Editing a nanobody against a Devosia immunity protein

The target is an immunity MXAN-0049 protein domain-containing protein from an unclassified Devosia, and the sequence used may be just one domain of it.

Target sequence: MSFYRLGFDHTIQPQWFLSEPTDEAGQAIDPRALTEGQSYIGPRPRKLTVLQQGLELDFSFGPFDMPVVRCRIGDALEELCGPSIERFPVHIAGVPGFEVLNVTSALDCFDYANSVYTLWPEGGDRPEKVGELRMVLELRIDPERVGNAHLFRVDGWPIALIASSFLKEVLEGTATGLTFTPV

The binder is a nanobody (VHH) of 124 residues.

Starting sequence: QVQLVESGGGLVQAGGSLRLSCAASERTVDLKLMGWFRQAPGKEREFVAAINRSGDITDYADSVKGRFTISRDNNKNTISLQMNSLKPEDTAVYYCAARTRPALRLTKASADHWGQGTQVTVSS

Predicted complex (target, then binder):
């Protein structure tokens, strides 16, 4: 089973740009809390607005690459990924039928031998981060450390959202907005 | 609150062996790296060994390579340090340490949690 990093399709122009979500009380929710590869704790996202008009996508990346999908995409993901996702129904500019998608799985699959990366060094100004990934220039994962997962984030580099080749085929047939980069 | 509890310290003759254990009190906290430091009287605390959560990446101080082996249990909340061929210079208080963020290294500055320590004394 091969794996791909999900990304924003830059060839789709003009595409819409979405706001950060707000909760039921209208308070802003930090999108980074929804991209860490763990269960979300806090008030549920309820609303987004459109910051820049454009083509609506079936699979959008909001601020900090927070996934925002049409509900039918969440439905398509449920069979393969249900235990690994949280689905938060939202309105976008008052229109229902969308979800913030939180992928709650982060796997220890980063391939240190074959990836190109830098680490936070000793002797710098961030001693608490020494030995953590600082930059990843070329991402590779170890498939033997994935098990049977189909949608997950990379532990230590959770901005990377990874899909199996099976899930890629499902998404290519049903969703606009995505690129798939082999890892 | 994570508490790290060391056990297995004691008095042993040079050339002997000892096995230290460290258990975390809170099973729900994901400890990405765990390891051991030691501090002899009048010296700075120094790194001994570390192991990642899956147990497949280990790191050792040069002074203990080949003599000490770190391992981590299937529940990921307990580590052990098997100490063989002990020398008087291994005499120290041994501290368990842990880190909650993924990394290849465990340092004094990057450790998030520390145990109270267990005394190891190696007599000549």
């Amino acid at each position: 089973m091969s794996f791909y990093r999900l990304g924003f399709d830059h060839t789709i122009q003009p595409q819409w740009f979405l706001s950060e979500p707000t909760d039921e009380a209208g308070q802003a929710i930090d999108p980074r809390a929804l991209t860490e590869g763990q269960s979300y704790i806090g008030p549920r996202p309820r609303k987004l607005t459109v910051l820049q008009q454009g083509l609506e996508l079936d699979f959008s990346f909001g601020p900090f690459d927070m996934p925002v999908v049409r509900c039918r995409i969440g439905d398509a993901l449920e069979e393969l990924c249900g235990p690994s996702i949280e689905r938060f129904p939202v309105h976008i500019a008052g229109v229902p039928g969308f979800e913030v998608l939180n992928v709650t799985s982060a796997l220890d699959c980063f391939d240190y031998a074959n990836s190109v990366y830098t680490l936070w060094p000793e002797g710098g100004d961030r001693p608490e981060k020494v030995g953590e990934l600082r930059m990843v220039l070329e991402l590779r994962i170890d498939p033997e450390r994935v098990g049977n997962a189909h949608l997950f984030r990379v532990d230590g580099w959770p901005i990377a959202l990874i899909a199996s080749s099976f899930l890629k085929e499902v998404l290519e047939g049903t969703a606009t907005g995505l690129t798939f980069t082999p890892v | 609150q994570v508490q790290l509890v060391e056990s297995g310290g004691g008095l042993v003759q040079a050339g002997g062996s000892l096995r230290l254990s460290c258990a975390a009190s809170e099973r729900t906290v994901d400890l990405k790296l765990m390891g051991w430091f030691r501090q002899a009287p009048g010296k700075e605390r120094e790194f001994v060994a570390a192991i990642n959560r899956s147990g497949d990446i280990t790191d050792y101080a040069d002074s203990v390579k080949g003599r000490f082996t770190i391992s981590r249990d299937n529940n990921k909340n307990t580590i052990s340090l098997q100490m063989n061929s002990l020398k008087p210079e291994d005499t120290a208080v041994y501290y368990c340490a842990a880190r909650t963020r993924p990394a290849l290294r465990l340092t004094k500055a990057s450790a998030d949690h520390w145990g109270q320590g267990t005394q190891v004394t190696v007599s000549s």

The site on the target is mostly loop, with a few helix and strand residues. It mixes acidic side chains (D108, E122, E128, E132, D155) with hydrophobic ones (including Y112, L119 and V130) and the basic K129 and R145. Numbering runs sequentially along each chain and follows no antibody scheme.

Each step edits the best design so far, called the current lead. All structures and outcomes here are computed predictions about the interface, and none is measured.

Step 1: what do R99M and L104V do in the binder's third variable loop, CDR3? The starting design has no reliable placement on the target, so the old contacts are unknown.

Prediction: the variant binds worse. It cannot be placed either, so no contacts explain the drop. The starting design stays.

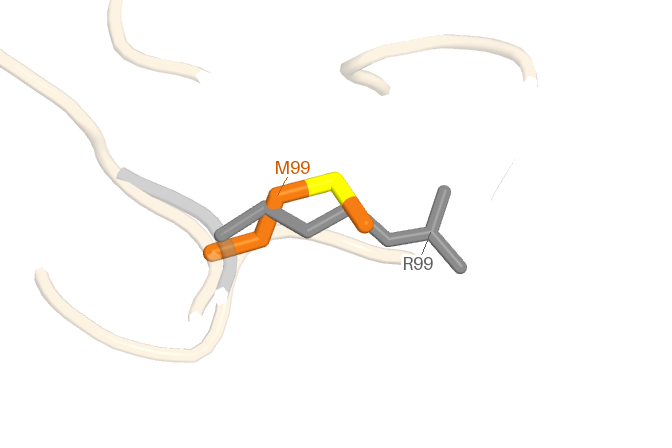
R99M in overlay, with the old side chain gray and the new one orange; target residues, blue in these close-ups, are too distant to appear. Each close-up shows one of several predicted models, with close polar atoms joined by dashes; the text counts only contacts that most of the models share.

Step 2: what about R105N and A109I, also in CDR3? One removes a charge and the other adds bulk, again at positions with no known partners.

Prediction: binding is worse. The model still finds no dependable pose to explain why, and both edits are dropped.

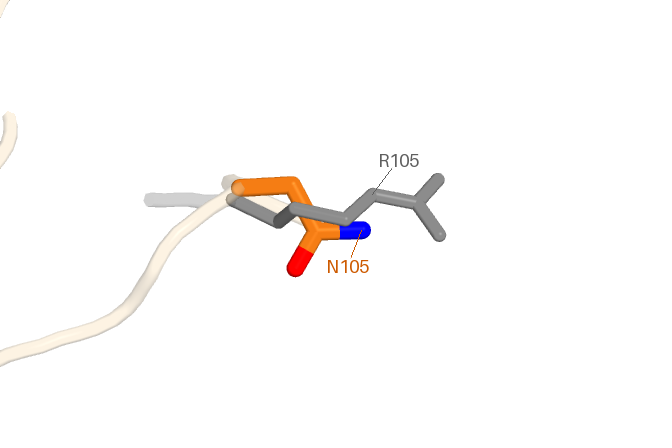
R105N in overlay, with no target residue near enough to draw.

Step 3: how does the binder respond to N52F in CDR2 and P102L in CDR3? Neither old residue has contacts that can be assigned.

Prediction: it binds better, takes a defined pose and becomes the current lead. The new L102 rests against target D108 and D155, while F52 has no consistent partner. Removing proline may let CDR3 adopt a shape that fits, although the two edits cannot be separated.

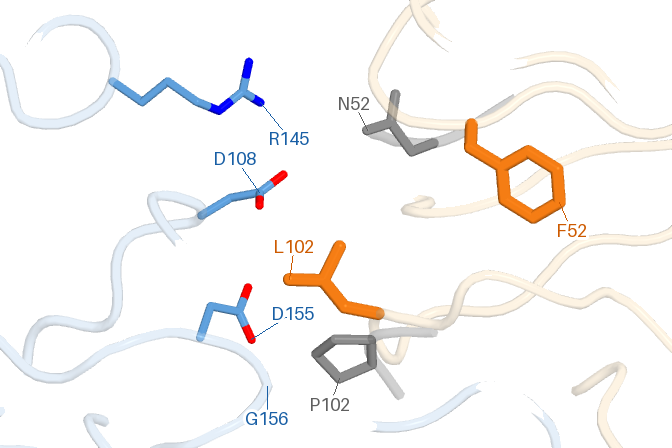
P102L and N52F, with target D108, R145, D155 and G156.

Step 4: what follows from A109G and A111V in CDR3? A109 lies against target P127, and A111 makes no lasting contact.

Prediction: this pair binds better and is carried forward. G109 only grazes target P127 and E128, and V111 still has no partner. Elsewhere, binder R53 gains a hydrogen bond to the backbone of target D108, and binder R101 meets target E132. Together the edits may let the loops settle more closely.

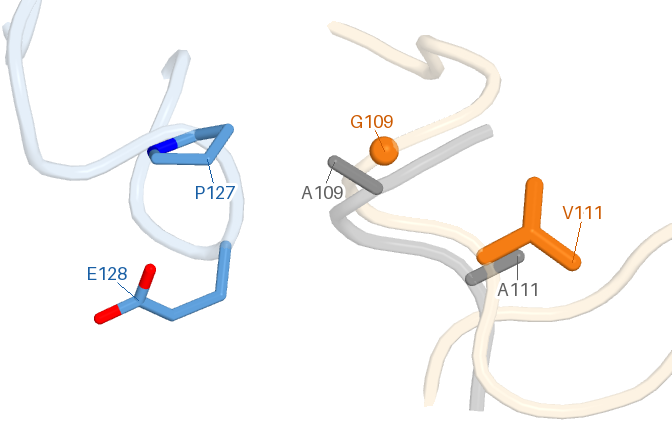
A109G and A111V, with target P127 and E128.

Step 5: what happens with R53Q and L102V? In CDR2, R53 hydrogen-bonds to the backbone of target D108 and F110, forms a salt bridge with D108, and lies against Y112 and the similarly charged R145. Binder L102 touches target D108 and D155.

Prediction: binding is far worse, and the pose becomes uncertain. Glutamine removes the like-charge pairing but cannot form the salt bridge, which may matter more. The shorter valine could also contribute.

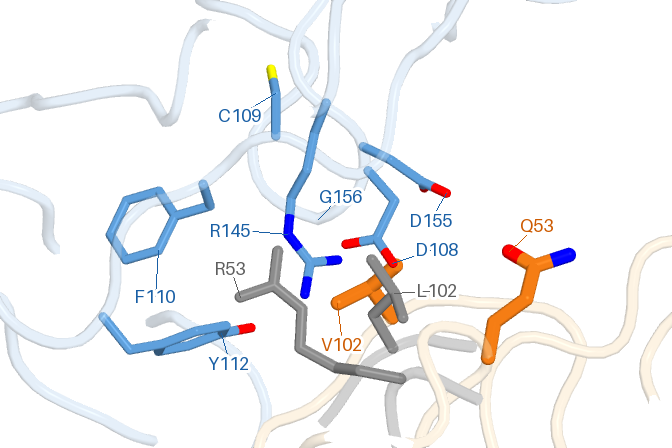
R53Q and L102V, with target residues including D108, F110, R145 and D155.

Step 6: how do R53W and L102P fare? They replace the same residues around target D108, putting a large ring at 53 and restoring the original proline.

Prediction: the design binds far worse and has no clear placement. Tryptophan probably cannot reproduce arginine's charged hydrogen bonding, and proline may constrain CDR3 again.

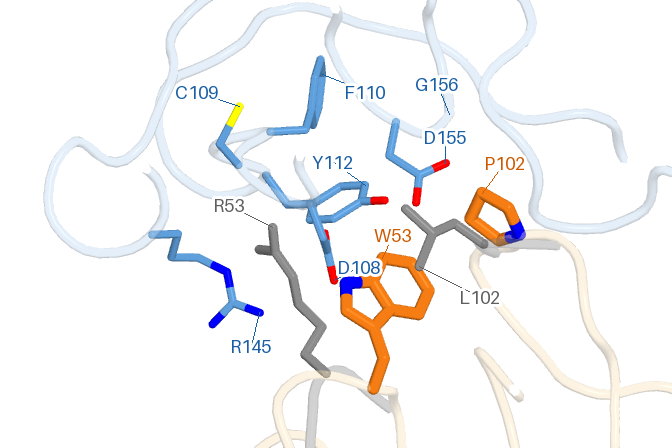
R53W and L102P overlaid on the earlier pose, near target D108, Y112, R145 and D155.

Step 7: what is the effect of R99K and S110I in CDR3? R99 hydrogen-bonds to the backbone of target E128 and V130 and forms a salt bridge with E132. Binder S110 sits against target E128.

Prediction: far worse binding, with no trustworthy pose. Lysine keeps the charge but lacks the broad guanidinium group that lets arginine reach several acceptors at once. That may be the cause, or isoleucine may crowd target E128.

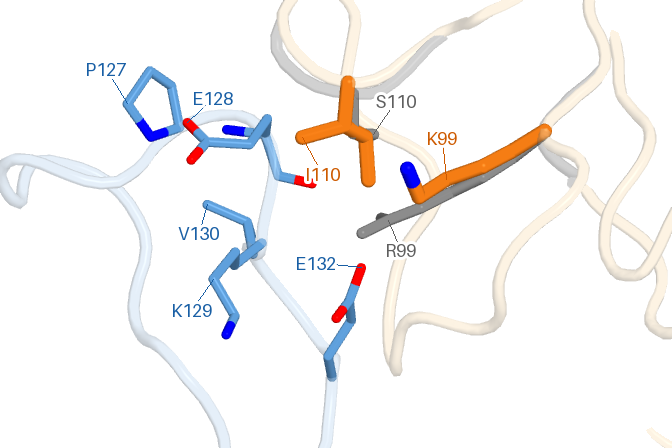
R99K and S110I overlaid on the earlier pose, near target E128, V130 and E132.

Step 8: what if CDR3 takes two tyrosines, L104Y and R105Y? L104 nestles against target Y112 and L119 and shares a backbone-to-backbone hydrogen bond with G131. Binder R105 lies along target V130 and G131.

Prediction: the variant binds worse, although both tyrosines keep those contacts. Binder R53 gains packing against target D108, while binder R101 moves away from the like charge of target K129. However, binder R99 loses its hydrogen bond to target V130, suggesting that the rings shift the loop.

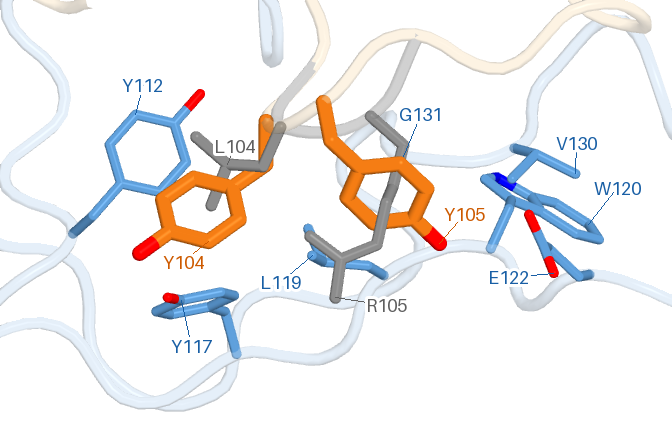
L104Y and R105Y, with target residues including Y112, L119, V130 and G131.

Step 9: where do L102F and G109E take the design? L102 contacts target D108 and D155, and G109 just brushes target P127 and E128.

Prediction: it binds far worse. F102 trades those partners for target Y112, and E109 meets target P127. Binder R53 gains packing on target D108, but R99 again loses its bond to target V130. Extra bulk may displace CDR3, and glutamate probably sits poorly near target E128.

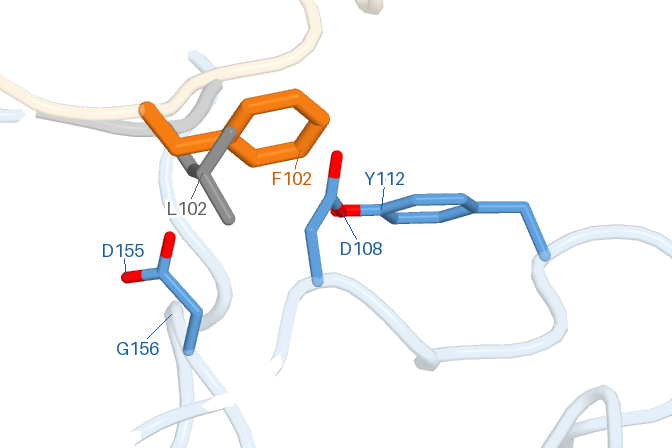
L102F, with target D108, Y112, D155 and G156.

Step 10: what does R53Q do when paired with L102H? Both old residues engage target D108, the arginine through polar bonds and the leucine through packing.

Prediction: binding is far worse, and the model cannot settle on a pose. Losing arginine's bonds is a plausible cause, but each replacement of R53 has come with an edit at 102, so their shares are unknown.

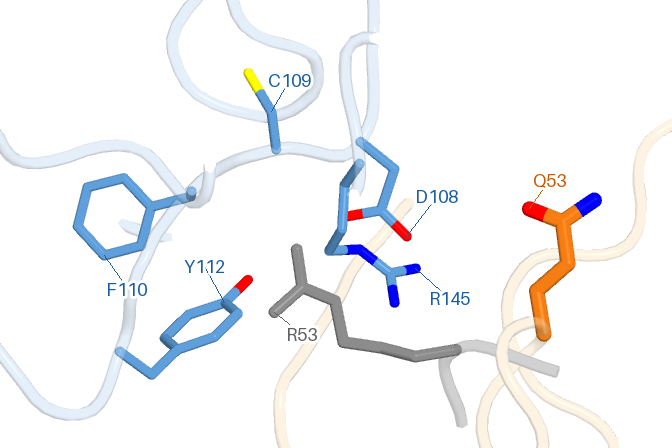
R53Q overlaid on the earlier pose, near target D108, F110, Y112 and R145.

Step 11: how about R99S with R105K? R99 bonds to target E128, V130 and E132, while R105 leans on target V130 and G131.

Prediction: this variant binds far worse and lacks a reliable pose. Serine is uncharged and probably too short to span R99's partners, though the milder lysine edit may also cost something.

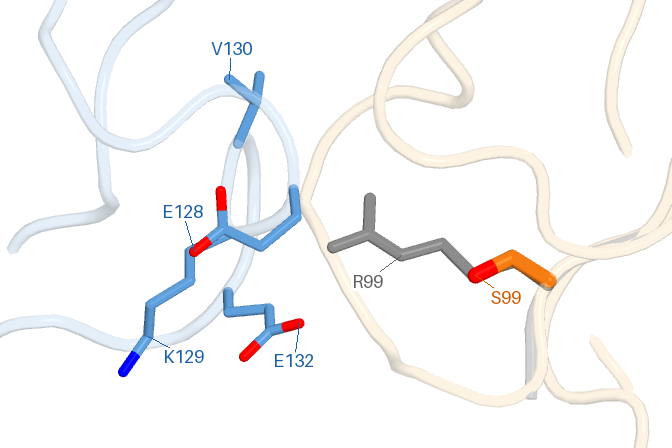
R99S overlaid on the earlier pose, near target E128, K129, V130 and E132.

Step 12: what comes of two histidines, R99H and L104H? They replace the arginine paired with target E132 and the leucine against target Y112 and L119.

Prediction: the result is far worse binding, with the placement unresolved. Histidine is shorter than arginine, mostly neutral and more polar than leucine, so it probably fills neither role well.

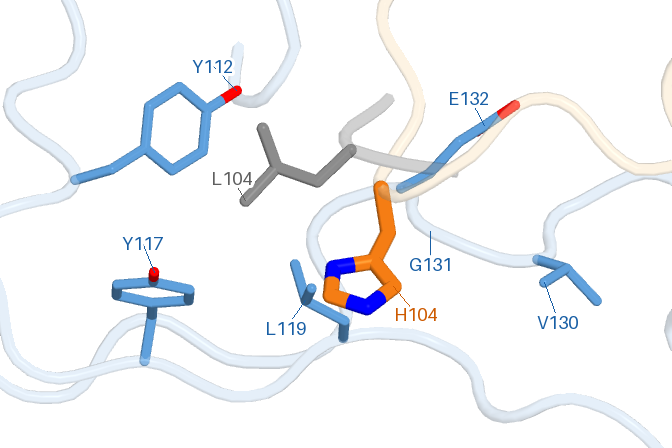
L104H overlaid on the earlier pose, near target Y112, L119 and G131.

Step 13: what do L33V in CDR1 and S54E in CDR2 change? Neither old residue touches the target consistently.

Prediction: the design binds far better and becomes the current lead. V33 and E54 have no regular target partners either, so their contacts do not explain the gain. They may influence how neighbouring binder residues such as K32 and R53 are held, but that is conjecture, and neither edit can be credited alone.

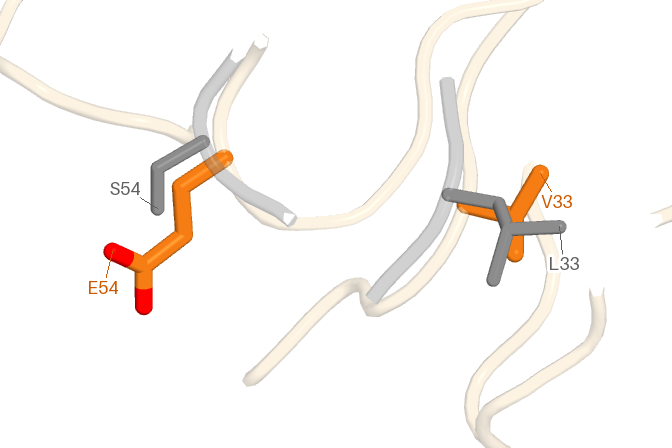
S54E and L33V, with no target residue near enough to draw.

Step 14: how does this lead take R105F and G109D? R105 now forms a salt bridge with target E122 as well as touching V130 and G131. Binder G109 still skims target P127 and E128.

Prediction: it binds far worse. F105 contacts target L119, V130 and G131 but gives up the salt bridge, and D109 rests on target P127. Removing a positive charge while adding a negative one probably suits this acidic stretch badly.

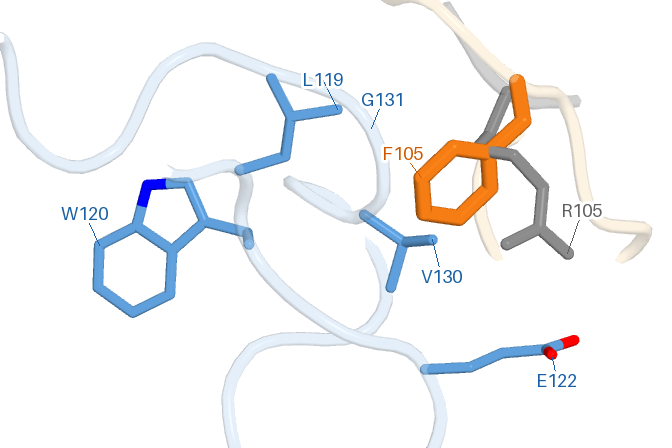
R105F, with target L119, W120, E122, V130 and G131.

Step 15: what happens with L104K and T107N in CDR3? L104 covers target Y112 and L119 and bonds to the G131 backbone, while binder T107 touches target E122.

Prediction: binding is far worse, with no dependable pose. Even on an acidic target, lysine is likely a poor match for a hydrophobic patch. The part played by N107 is unclear.

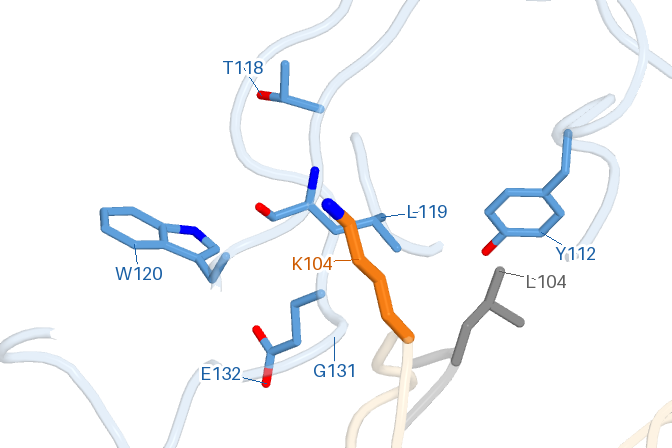
L104K overlaid on the earlier pose, near target Y112, L119 and G131.

Step 16: what about R99Y and G109N? R99 holds the target backbone at E128 and V130 and pairs with E132, whereas binder G109 scarcely reaches target P127 and E128.

Prediction: the pair binds far worse and leaves the pose in doubt. Tyrosine cannot supply the salt bridge, and asparagine may add bulk where there is little room.

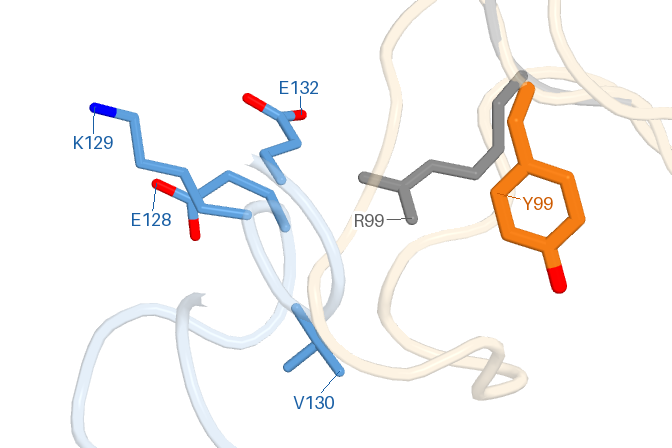
R99Y overlaid on the earlier pose, near target E128, K129, V130 and E132.

Step 17: what results from R99H and R105Q? Alongside their other contacts, these arginines form salt bridges with target E132 and E122, respectively.

Prediction: the variant binds far worse and cannot be placed with confidence. Losing both positive charges probably loosens CDR3's hold on the acidic surface, and the current lead stays.

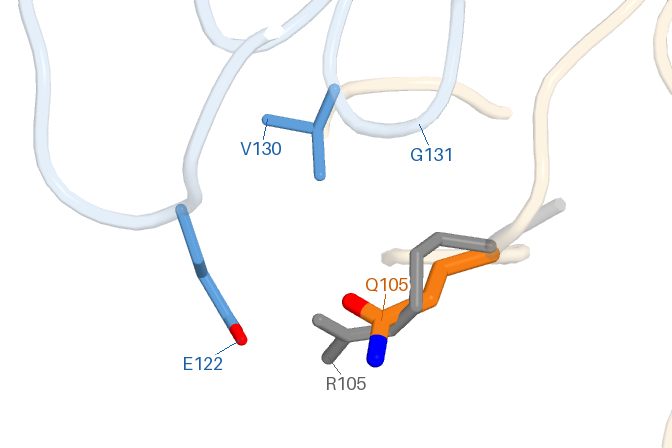
R105Q overlaid on the earlier pose, near target E122, V130 and G131.

The best design overall comes from step 13. It carries L33V, N52F, S54E, P102L, A109G and A111V, has a confidently modelled interface, and is predicted to bind far better than the start.

Final sequence: QVQLVESGGGLVQAGGSLRLSCAASERTVDLKVMGWFRQAPGKEREFVAAIFREGDITDYADSVKGRFTISRDNNKNTISLQMNSLKPEDTAVYYCAARTRLALRLTKGSVDHWGQGTQVTVSS

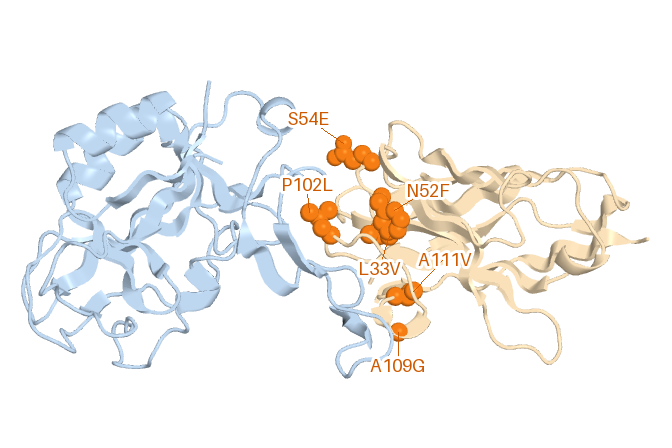
The final complex, with the target pale blue, the binder pale orange and side chains that differ from the start as orange spheres.

For this target, the predictions favor arginines facing its acidic residues. Binder R53 pairs with target D108, R99 with target E132 and R105 with target E122, and the first two also hydrogen-bond to the target backbone. Further salt bridges, never edited, join binder K32, D56 and R101 to target D155, R145 and E132, respectively.

Between those charges, the predictions favor medium-sized aliphatic side chains: L104 on target Y112 and L119, and L102 against target D108 and D155. They also favor small residues nearby, with glycine at 109 and the polar T107 and S110 beside target E122 and E128. V33, F52, E54 and V111 are worth keeping despite their lack of steady contacts, since each arrived with a predicted gain.

Because edits came in pairs, these preferences for single positions remain inferences. Taken together, the predictions argue against replacing the arginines at 53, 99 and 105, putting aromatic or polar residues at 102 or 104, or placing a larger or acidic side chain at 109.